# Fitting a minibinder to a Streptomyces arginine–tRNA ligase

A helical protein surface that mixes leucines and alanines with charged and polar groups poses a problem of chemical matching. A binder has to cover the greasy patches without stripping water from charges that it cannot pair. Here the surface belonged to arginine–tRNA ligase from Streptomyces, possibly a single domain of the enzyme, and the partner was a 67-residue minibinder.

Target sequence: MNRFWGWGRGSHDRPRITDEHLVQREGNPFFRVRYAHARTRALSRNAAQLGFTGVPGTEDGAGVETGALLDALDTYPHALAAAARHRAPDRLTRHLVTVADALLAFQHTVLPLGDEKPSAAHRSRLALAEAAGTVLAGGLSLLGIDAPEHL

Starting binder: MKKELRERLEEMLAELRRMKERGVSLEEFIEKVEEDRDEFREDFGFLIGFILLAVKILEEVFERENQ

The two are predicted to dock like this:
């Protein structure tokens, strides 16, 4: 049901290619959520090429980006309950956007830079990114939307 | 200590699956998930593992209630 966000529509129908592309990117939360999910898959592939995998660890959430992502994942069950209680899929979508934004702000910390070797912190951060990817994919599935491996 | 937390995680997930099979409401399920995750707060990795596995079960309960 890819028209999930268009039900009960207003009078807007505008197929201008430039404006529609911008509106689709900004007014279509699915693009941002799908993009963030694809980014988590890319992180996993890049980590594998660098010879490491995600390993949950005791690394603390010292970075601000880590804390925001953890908070978003931690509150996902509550967001699901609210969406179900109010029959309001937009509540789920808003939370997935929150997860996506937190992931995108966090993703730069996941892979070793330059000559760095993978550390326990890199492995822990990859595990967190992969958890975000799982939540994003599951949420999209509940909304009837595919979660692609690329792009 | 990690061994004990892993055993606790497996027990909690089995309990969550039994709750799903009994047909408990989504709200009751969520309350249990929130209570159980607090036990893993001191171990970042088990907290993440709990969230991931519990979310899969939650999604099944969510779909049941929103058919």
């Amino acid at each position: 049901m890819n028209r999930f966000w268009g039900w009960g529509r207003g009078s807007h129908d505008r197929p201008r290619i430039t404006d529609e592309h911008l509106v689709q990117r900004e007014g279509n939360p699915f693009f941002r959520v799908r993009y963030a999910h694809a980014r988590t898959r890319a992180l996993s592939r890049n980590a594998a090429q660098l010879g490491f995998t995600g390993v949950p660890g005791t690394e603390d959430g010292a970075g601000v980006e880590t804390g925001a992502l953890l908070d978003a994942l931690d509150t996902y069950p509550h967001a699901l309950a609210a969406a179900a209680r109010h029959r309001a899929p937009d509540r789920l979508t808003r939370h997935l956007v929150t997860v996506a934004d937190a992931l995108l702000a966090f993703q730069h910390t996941v892979l070793p830079l330059g000559d760095e070797k993978p550390s326990a912190a890199h492995r822990s951060r990859l595990a967190l990114a992969e958890a975000a990817g799982t939540v994003l994919a599951g949420g999209l599935s509940l909304l009837g939307i595919d979660a692609p491996e690329h792009l | 200590m990690k061994k004990e937390l892993r055993e606790r995680l497996e027990e909690m997930l089995a309990e969550l699956r039994r709750m799903k099979e009994r047909g408990v409401s989504l709200e009751e399920f969520i309350e249990k998930v929130e209570e159980d995750r607090d036990e893993f707060r001191e171990d970042f990795g088990f907290l993440i593992g709990f969230i991931l596995l519990a979310v899969k079960i939650l999604e099944e309960v969510f779909e049941r209630e929103n058919q």

All structures and binding outcomes below were predicted by computation, and none was measured in an experiment. Each trial made one or more swaps in the template, the best binder up to that point, and was compared with it.

## Binder helices 2 and 3

The starting binder had no reliable placement on the target, so none of its residues had contacts that could be assigned. Trial 1 made two swaps in its helix 2, p.Leu26Val and p.Glu34Thr. Predicted target binding was diminished in this mutant, and its placement remained uncertain. Both new residues are β-branched and less suited to a helix, which may have mattered, but their effects could not be separated.

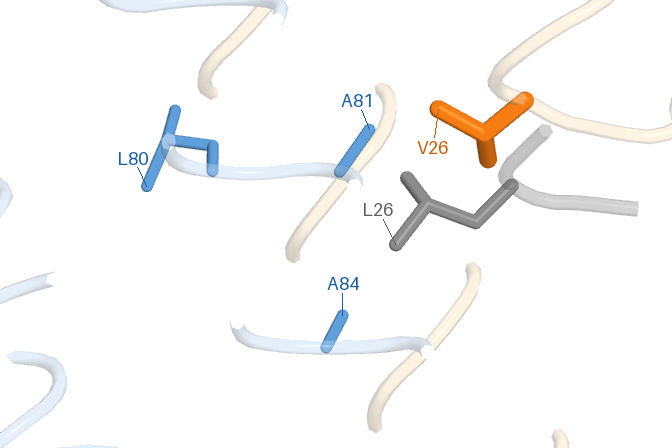
The p.Leu26Val swap near target Leu80, Ala81 and Ala84, with the old side chain gray, the new one orange and target residues blue. Here and below, any dashes link polar atoms that lie close in one sampled model; the text counts only contacts that most of the models share.

Trial 2 introduced p.Leu58Arg in helix 3. This form of the binder was predicted to grip the target less tightly, again without a settled position. One possibility was that a charged side chain was unwelcome where the leucine had offered a nonpolar surface.

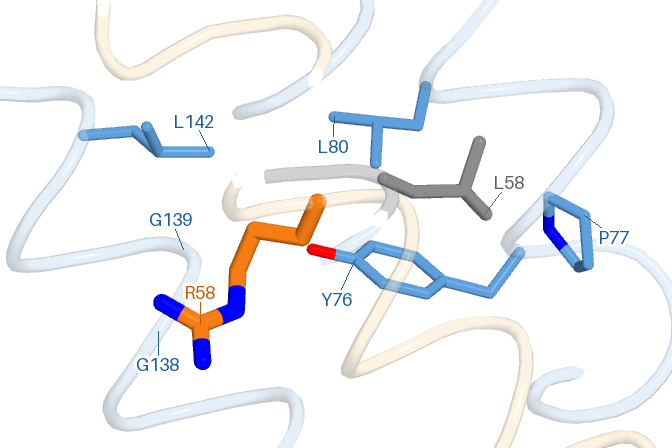
The p.Leu58Arg swap with target Tyr76, Pro77, Leu80 and Leu142.

Trial 3 removed a negative charge farther along helix 3 with p.Glu63Leu. According to the prediction, the binder was about as good at holding the target as before. The extra nonpolar side chain did not establish a definite binding mode.

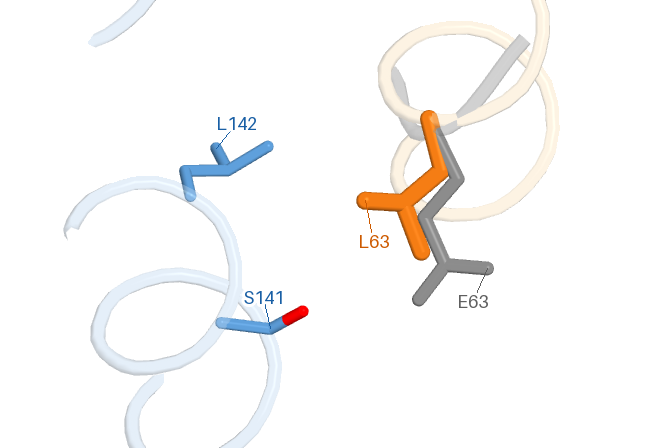
The p.Glu63Leu swap beside target Ser141 and Leu142, with the old binder laid onto the new pose.

Trial 4 returned to helix 2 with p.Leu26Met. Computed binding came out about equal to that of the template, and the complex was still poorly defined. Methionine resembles leucine in size and helix preference, which could explain its tolerance.

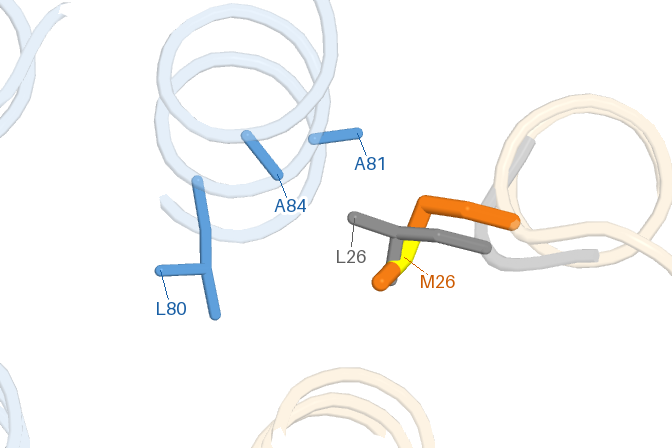
The p.Leu26Met swap near target Leu80, Ala81 and Ala84.

Trial 5 placed a large aromatic ring in helix 2 through p.Ile30Trp. Applied to the template, the swap disfavored modelled binding. No dependable contacts emerged to explain why, and the starting sequence remained the template.

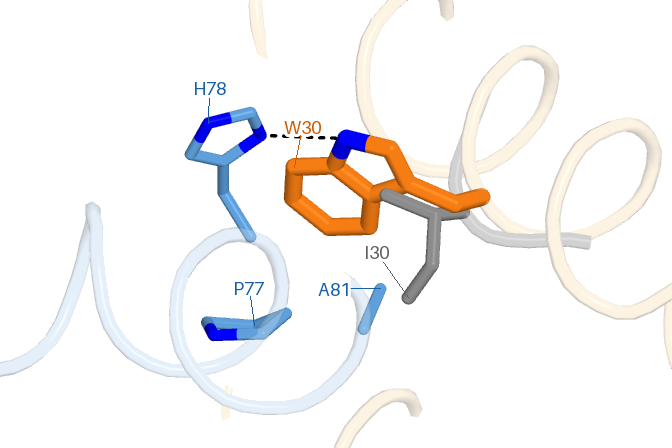
The p.Ile30Trp swap with target Pro77, His78 and Ala81.

Trial 6 combined p.Ile30Tyr in helix 2 with p.Glu63Lys and p.Glu65Val in helix 3. Predicted binding was enhanced, and this mutant became the template. The binder now had a defined position. Its Tyr30 lay against target Pro77, His78 and Ala81 and hydrogen-bonded to His78, while its Lys63 rested on target Leu142. Val65 made no consistent contact. Anchoring both helices may have settled the complex, although no single swap could be credited.

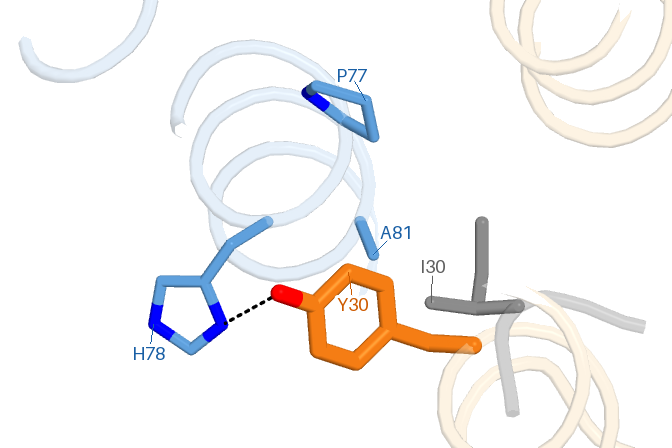
The p.Ile30Tyr swap with target Pro77, His78 and Ala81.

## Along helix 3 and at its C-terminal end

Trial 7 applied p.Glu59Arg to a binder residue that sat against target Gly138. The arginine form was predicted to grip the target far less tightly, and the defined placement was lost. Glycine lets a neighboring helix approach closely, so the longer side chain may have lacked room. The reversal of charge could also have contributed.

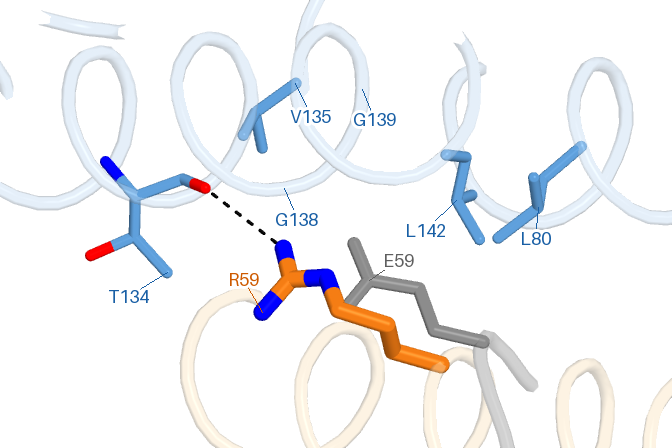
The p.Glu59Arg swap among target Leu80, Thr134, Val135, Gly138 and Leu142.

Trial 8 tested p.Leu47Glu near the start of helix 3, where the binder's leucine touched target Leu70. According to the prediction, this made the binder much worse at holding the target, and it could no longer be positioned reliably. The likely cause was the cost of pressing a carboxylate against a nonpolar side chain, with possible repulsion from nearby target Asp74.

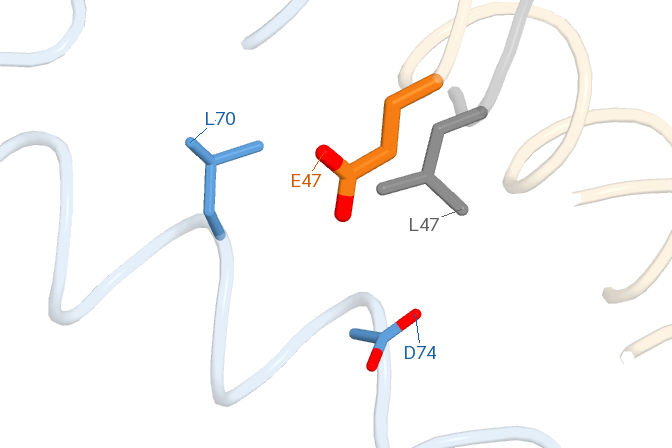
The p.Leu47Glu swap with target Leu70 and Asp74.

Trial 9 made p.Asn66Met near the binder's C terminus, where the asparagine only grazed target Ala84 and Arg87. Computed binding came out stronger than for the template, and the swap was carried forward. Met66 packed against target Arg87 and Pro89, and binder Val65 also reached Arg87, although binder Leu47 left target Leu70. The longer, nonpolar methionine probably suited the proline ring and the hydrocarbon stem of the arginine better than a short amide had.

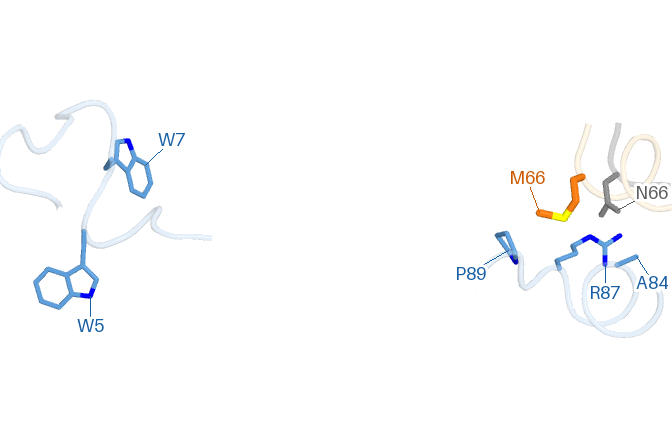
The p.Asn66Met swap with target Trp5, Trp7, Ala84, Arg87 and Pro89.

Trial 10 combined p.Arg37Asn, p.Asp43Gln and p.Lys63Ile. In the template, binder Arg37 in helix 2 lay against target Asp74 and formed a salt bridge with it, Asp43 in the connecting loop brushed target Thr58, and Lys63 touched target Leu142. Together, the swaps disfavored modelled binding and were dropped. Ile63 still met Leu142, but neither Asn37 nor Gln43 held a steady contact. The binder shifted: its Val65 gained a backbone hydrogen bond to target Arg87, while its Leu26 left target Ala84 and its Phe44 left target Leu70 and Leu128. Loss of the salt bridge was a plausible cause, though it was not tested alone.

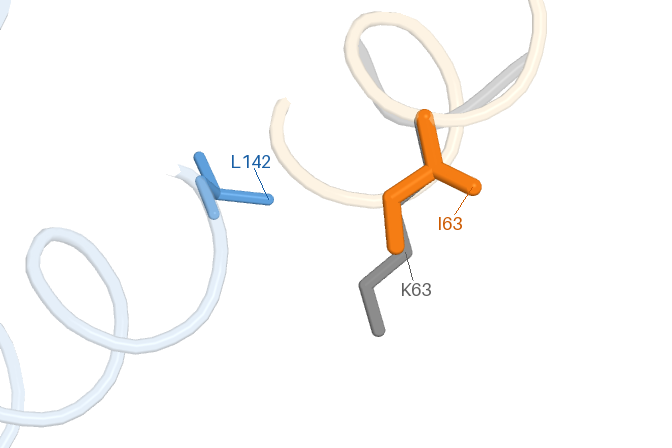
The p.Lys63Ile swap beside target Leu142.

## Around target Tyr76, Pro77 and His78

Trial 11 paired p.Tyr30Val with p.Gly49Leu. Binder Tyr30 had rested on target Pro77 and His78, whereas Gly49 in helix 3 had no stable partner. Predicted binding was enhanced, and the mutant became the template. Val30 packed on target Pro77 and Ala81, and Leu49 still lacked a steady contact. Binder Leu26 moved from target Ala84 and Arg85 to Ala81, Val33 reached target Pro77, Leu47 regained target Leu70, and Ile51 left target Asp74. The smaller valine may have let helix 2 reseat, or replacing glycine may have steadied helix 3. In either case, the tyrosine ring was dispensable in this setting.

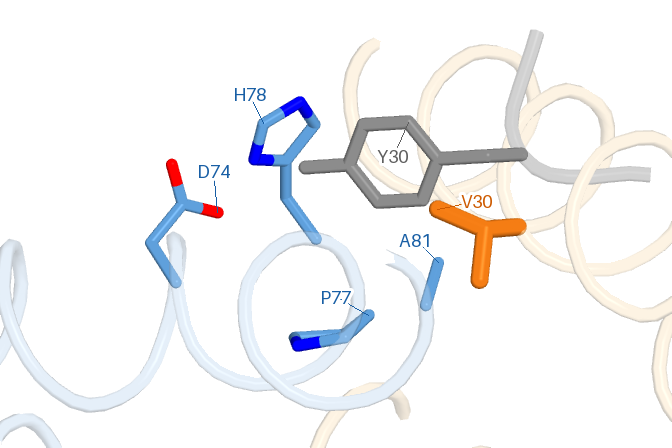
The p.Tyr30Val swap with target Asp74, Pro77, His78 and Ala81.

Trial 12 introduced p.Val55Thr in the middle of helix 3, where the valine packed on target Tyr76. The threonine form was predicted to grip the target more tightly and was retained. Thr55 kept the Tyr76 contact. Elsewhere, binder Ile48 and Leu49 reached target Pro56 and binder Phe44 reached target Asp60, while Val30 lost target Ala81. Threonine has nearly the shape of valine, and no new hydrogen bond appeared, so the local contacts did not explain the gain. Better engagement of the target loop may have contributed.

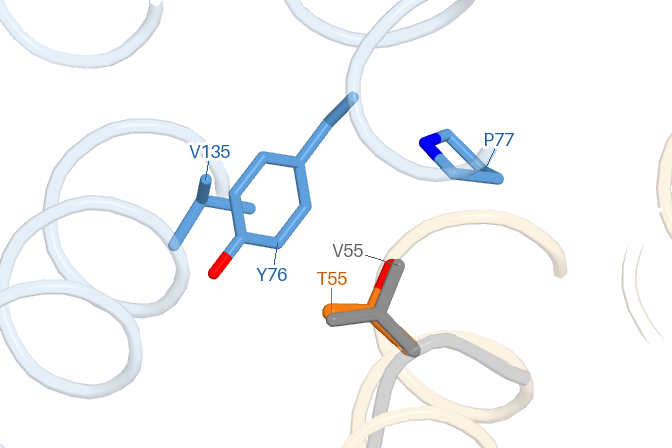
The p.Val55Thr swap with target Tyr76, Pro77 and Val135.

Trial 13 combined p.Glu34Val, p.Leu52Lys and p.Glu59Asn. Binder Glu34 had only skimmed target His78, and Leu52 lay on target Ala131 and Thr134. Glu59 touched target Gly138 and by this stage hydrogen-bonded to target Tyr76. According to the prediction, the swaps made the binder better at holding the target, and all three entered the template. Val34 packed on His78, Lys52 kept the leucine's partners, and Asn59 preserved the hydrogen bond without touching Gly138. Binder Thr55, Lys56 and Leu58 gained contacts with target Val135, Thr134 and Tyr76, respectively, while Val33 left target Pro77 and Phe44 left target Ser124 and Leu128. A compact, neutral hydrogen-bond partner at position 59 may have let the middle of helix 3 sit closer, but the credit belonged to the set.

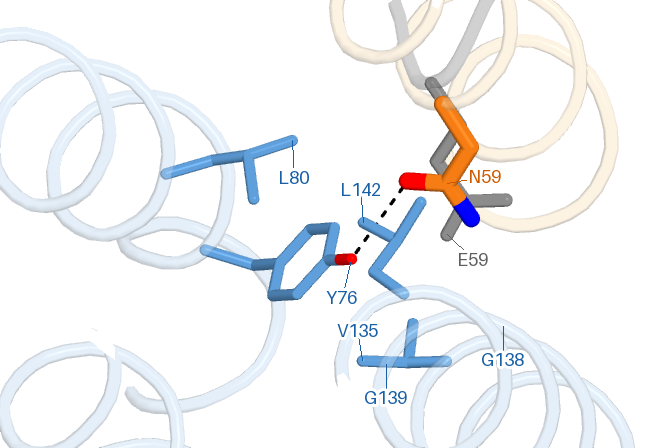
The p.Glu59Asn swap with target Tyr76, Leu80, Val135, Gly138 and Leu142.

## The nonpolar pocket and the interface rim

Trial 14 made p.Phe62Ile in helix 3, where the binder's ring packed among target Trp5, Leu80, Ala84 and Leu142. Computed binding came out far weaker than for the template. Ile62 touched only target Gly138 and Leu142. Binder Leu26 picked up target Phe4 and Leu142, and Val30 picked up target Leu80, but Lys52 and Lys56 lost target Thr134 and Thr55 lost target Tyr76. Isoleucine was probably too small to span the pocket, so being hydrophobic was not enough.

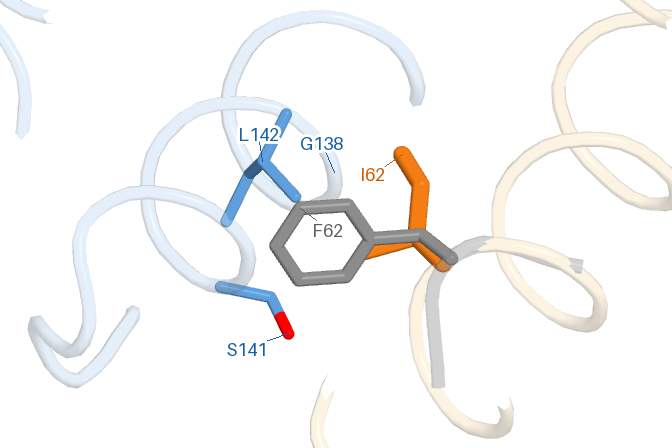
The p.Phe62Ile swap with target Gly138, Ser141 and Leu142, with the old binder laid onto the new pose.

Trial 15 combined p.Val34Tyr, p.Asp43Trp and p.Phe44Glu. Binder Val34 had packed on target His78, Asp43 had marginal contact with target Thr58, and Phe44 lay on target Thr66 and Leu70. The set was roughly neutral for modelled binding and was not adopted. Tyr34 packed on target Pro77 and His78 and hydrogen-bonded to the backbone of target Asp74 and His78, while binder Arg37 lost its own bond to the Asp74 backbone. Trp43 found no steady partner, and Glu44 kept only Leu70. Gains and losses may have cancelled, or these positions may simply have been tolerant.

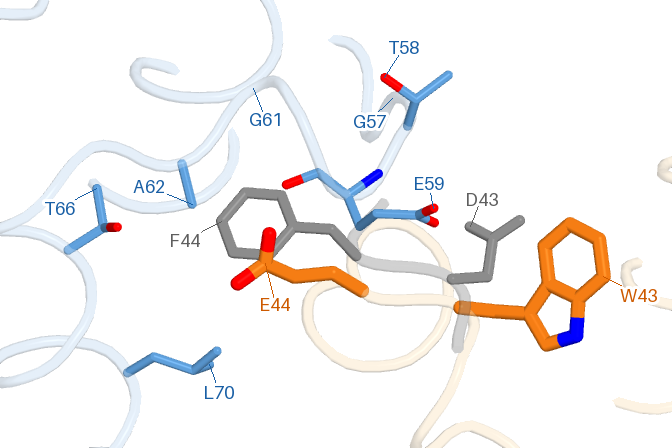
The p.Phe44Glu and p.Asp43Trp swaps near target Thr58, Gly61, Thr66 and Leu70.

Trial 16 applied p.Leu53Glu to a helix 3 residue with no consistent target contact. Predicted binding was essentially preserved in the mutant, and the template was unchanged. Glu53 likewise stayed clear of the target, although binder Phe44 and Ile48 picked up target Leu128 and Pro56, respectively. Unlike the glutamate at position 47, this one lay outside the interface, which probably explained its tolerance.

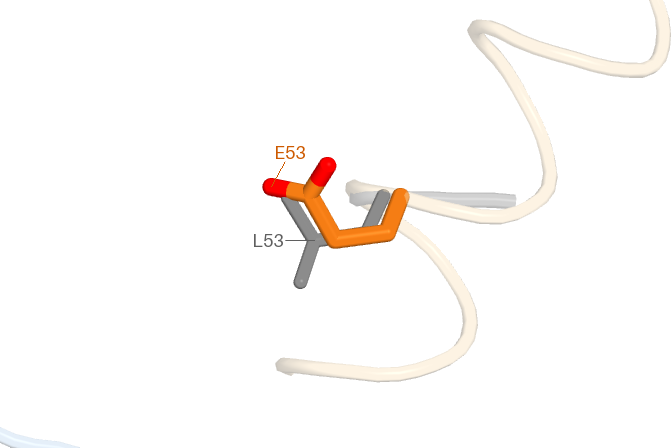
The p.Leu53Glu swap, with no target residue close enough to be drawn.

## What this target wants from a binder

The best design was the template established in trial 13. It had a confidently modelled interface and was predicted to bind far better than the starting sequence. Relative to the start, it carried p.Ile30Val, p.Glu34Val, p.Gly49Leu, p.Leu52Lys, p.Val55Thr, p.Glu59Asn, p.Glu63Lys, p.Glu65Val and p.Asn66Met.

Final binder: MKKELRERLEEMLAELRRMKERGVSLEEFVEKVVEDRDEFREDFGFLILFIKLATKILNEVFKRVMQ

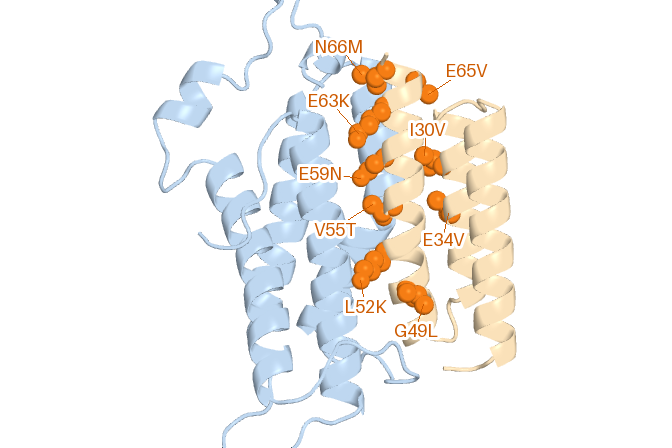
The whole final complex, with the target pale blue, the binder pale orange and side chains that differ from the start shown as orange spheres.

The predictions favored a largely nonpolar interface centered on binder helix 3. Single swaps gave the clearest support to an aromatic ring at binder position 62 for the target pocket of Trp5, Leu80, Ala84 and Leu142, and to leucine at 47 against target Leu70. They also favored leucine at 58 beside target Tyr76, Pro77 and Leu80, threonine at 55 against target Tyr76 and Val135, and methionine at 66, which ended up on target Phe4, Ala84 and Arg87.

Other preferences rested on combined swaps and were less certain. In helix 2, the favored design used modest nonpolar side chains at 26, 30 and 34 to cover target Ala81, Pro77 and His78, and arginine at 37 to pair with target Asp74. In helix 3, it used a short polar residue at 59 to hydrogen-bond with target Tyr76, and lysines at 52 and 63 to lie along target Thr134 and Leu142.

The predictions argued against glutamate at binder position 47, arginine at 58 or 59, tryptophan at 30, and shrinking Phe62 to isoleucine. Added charge was tolerated at position 53, away from the target.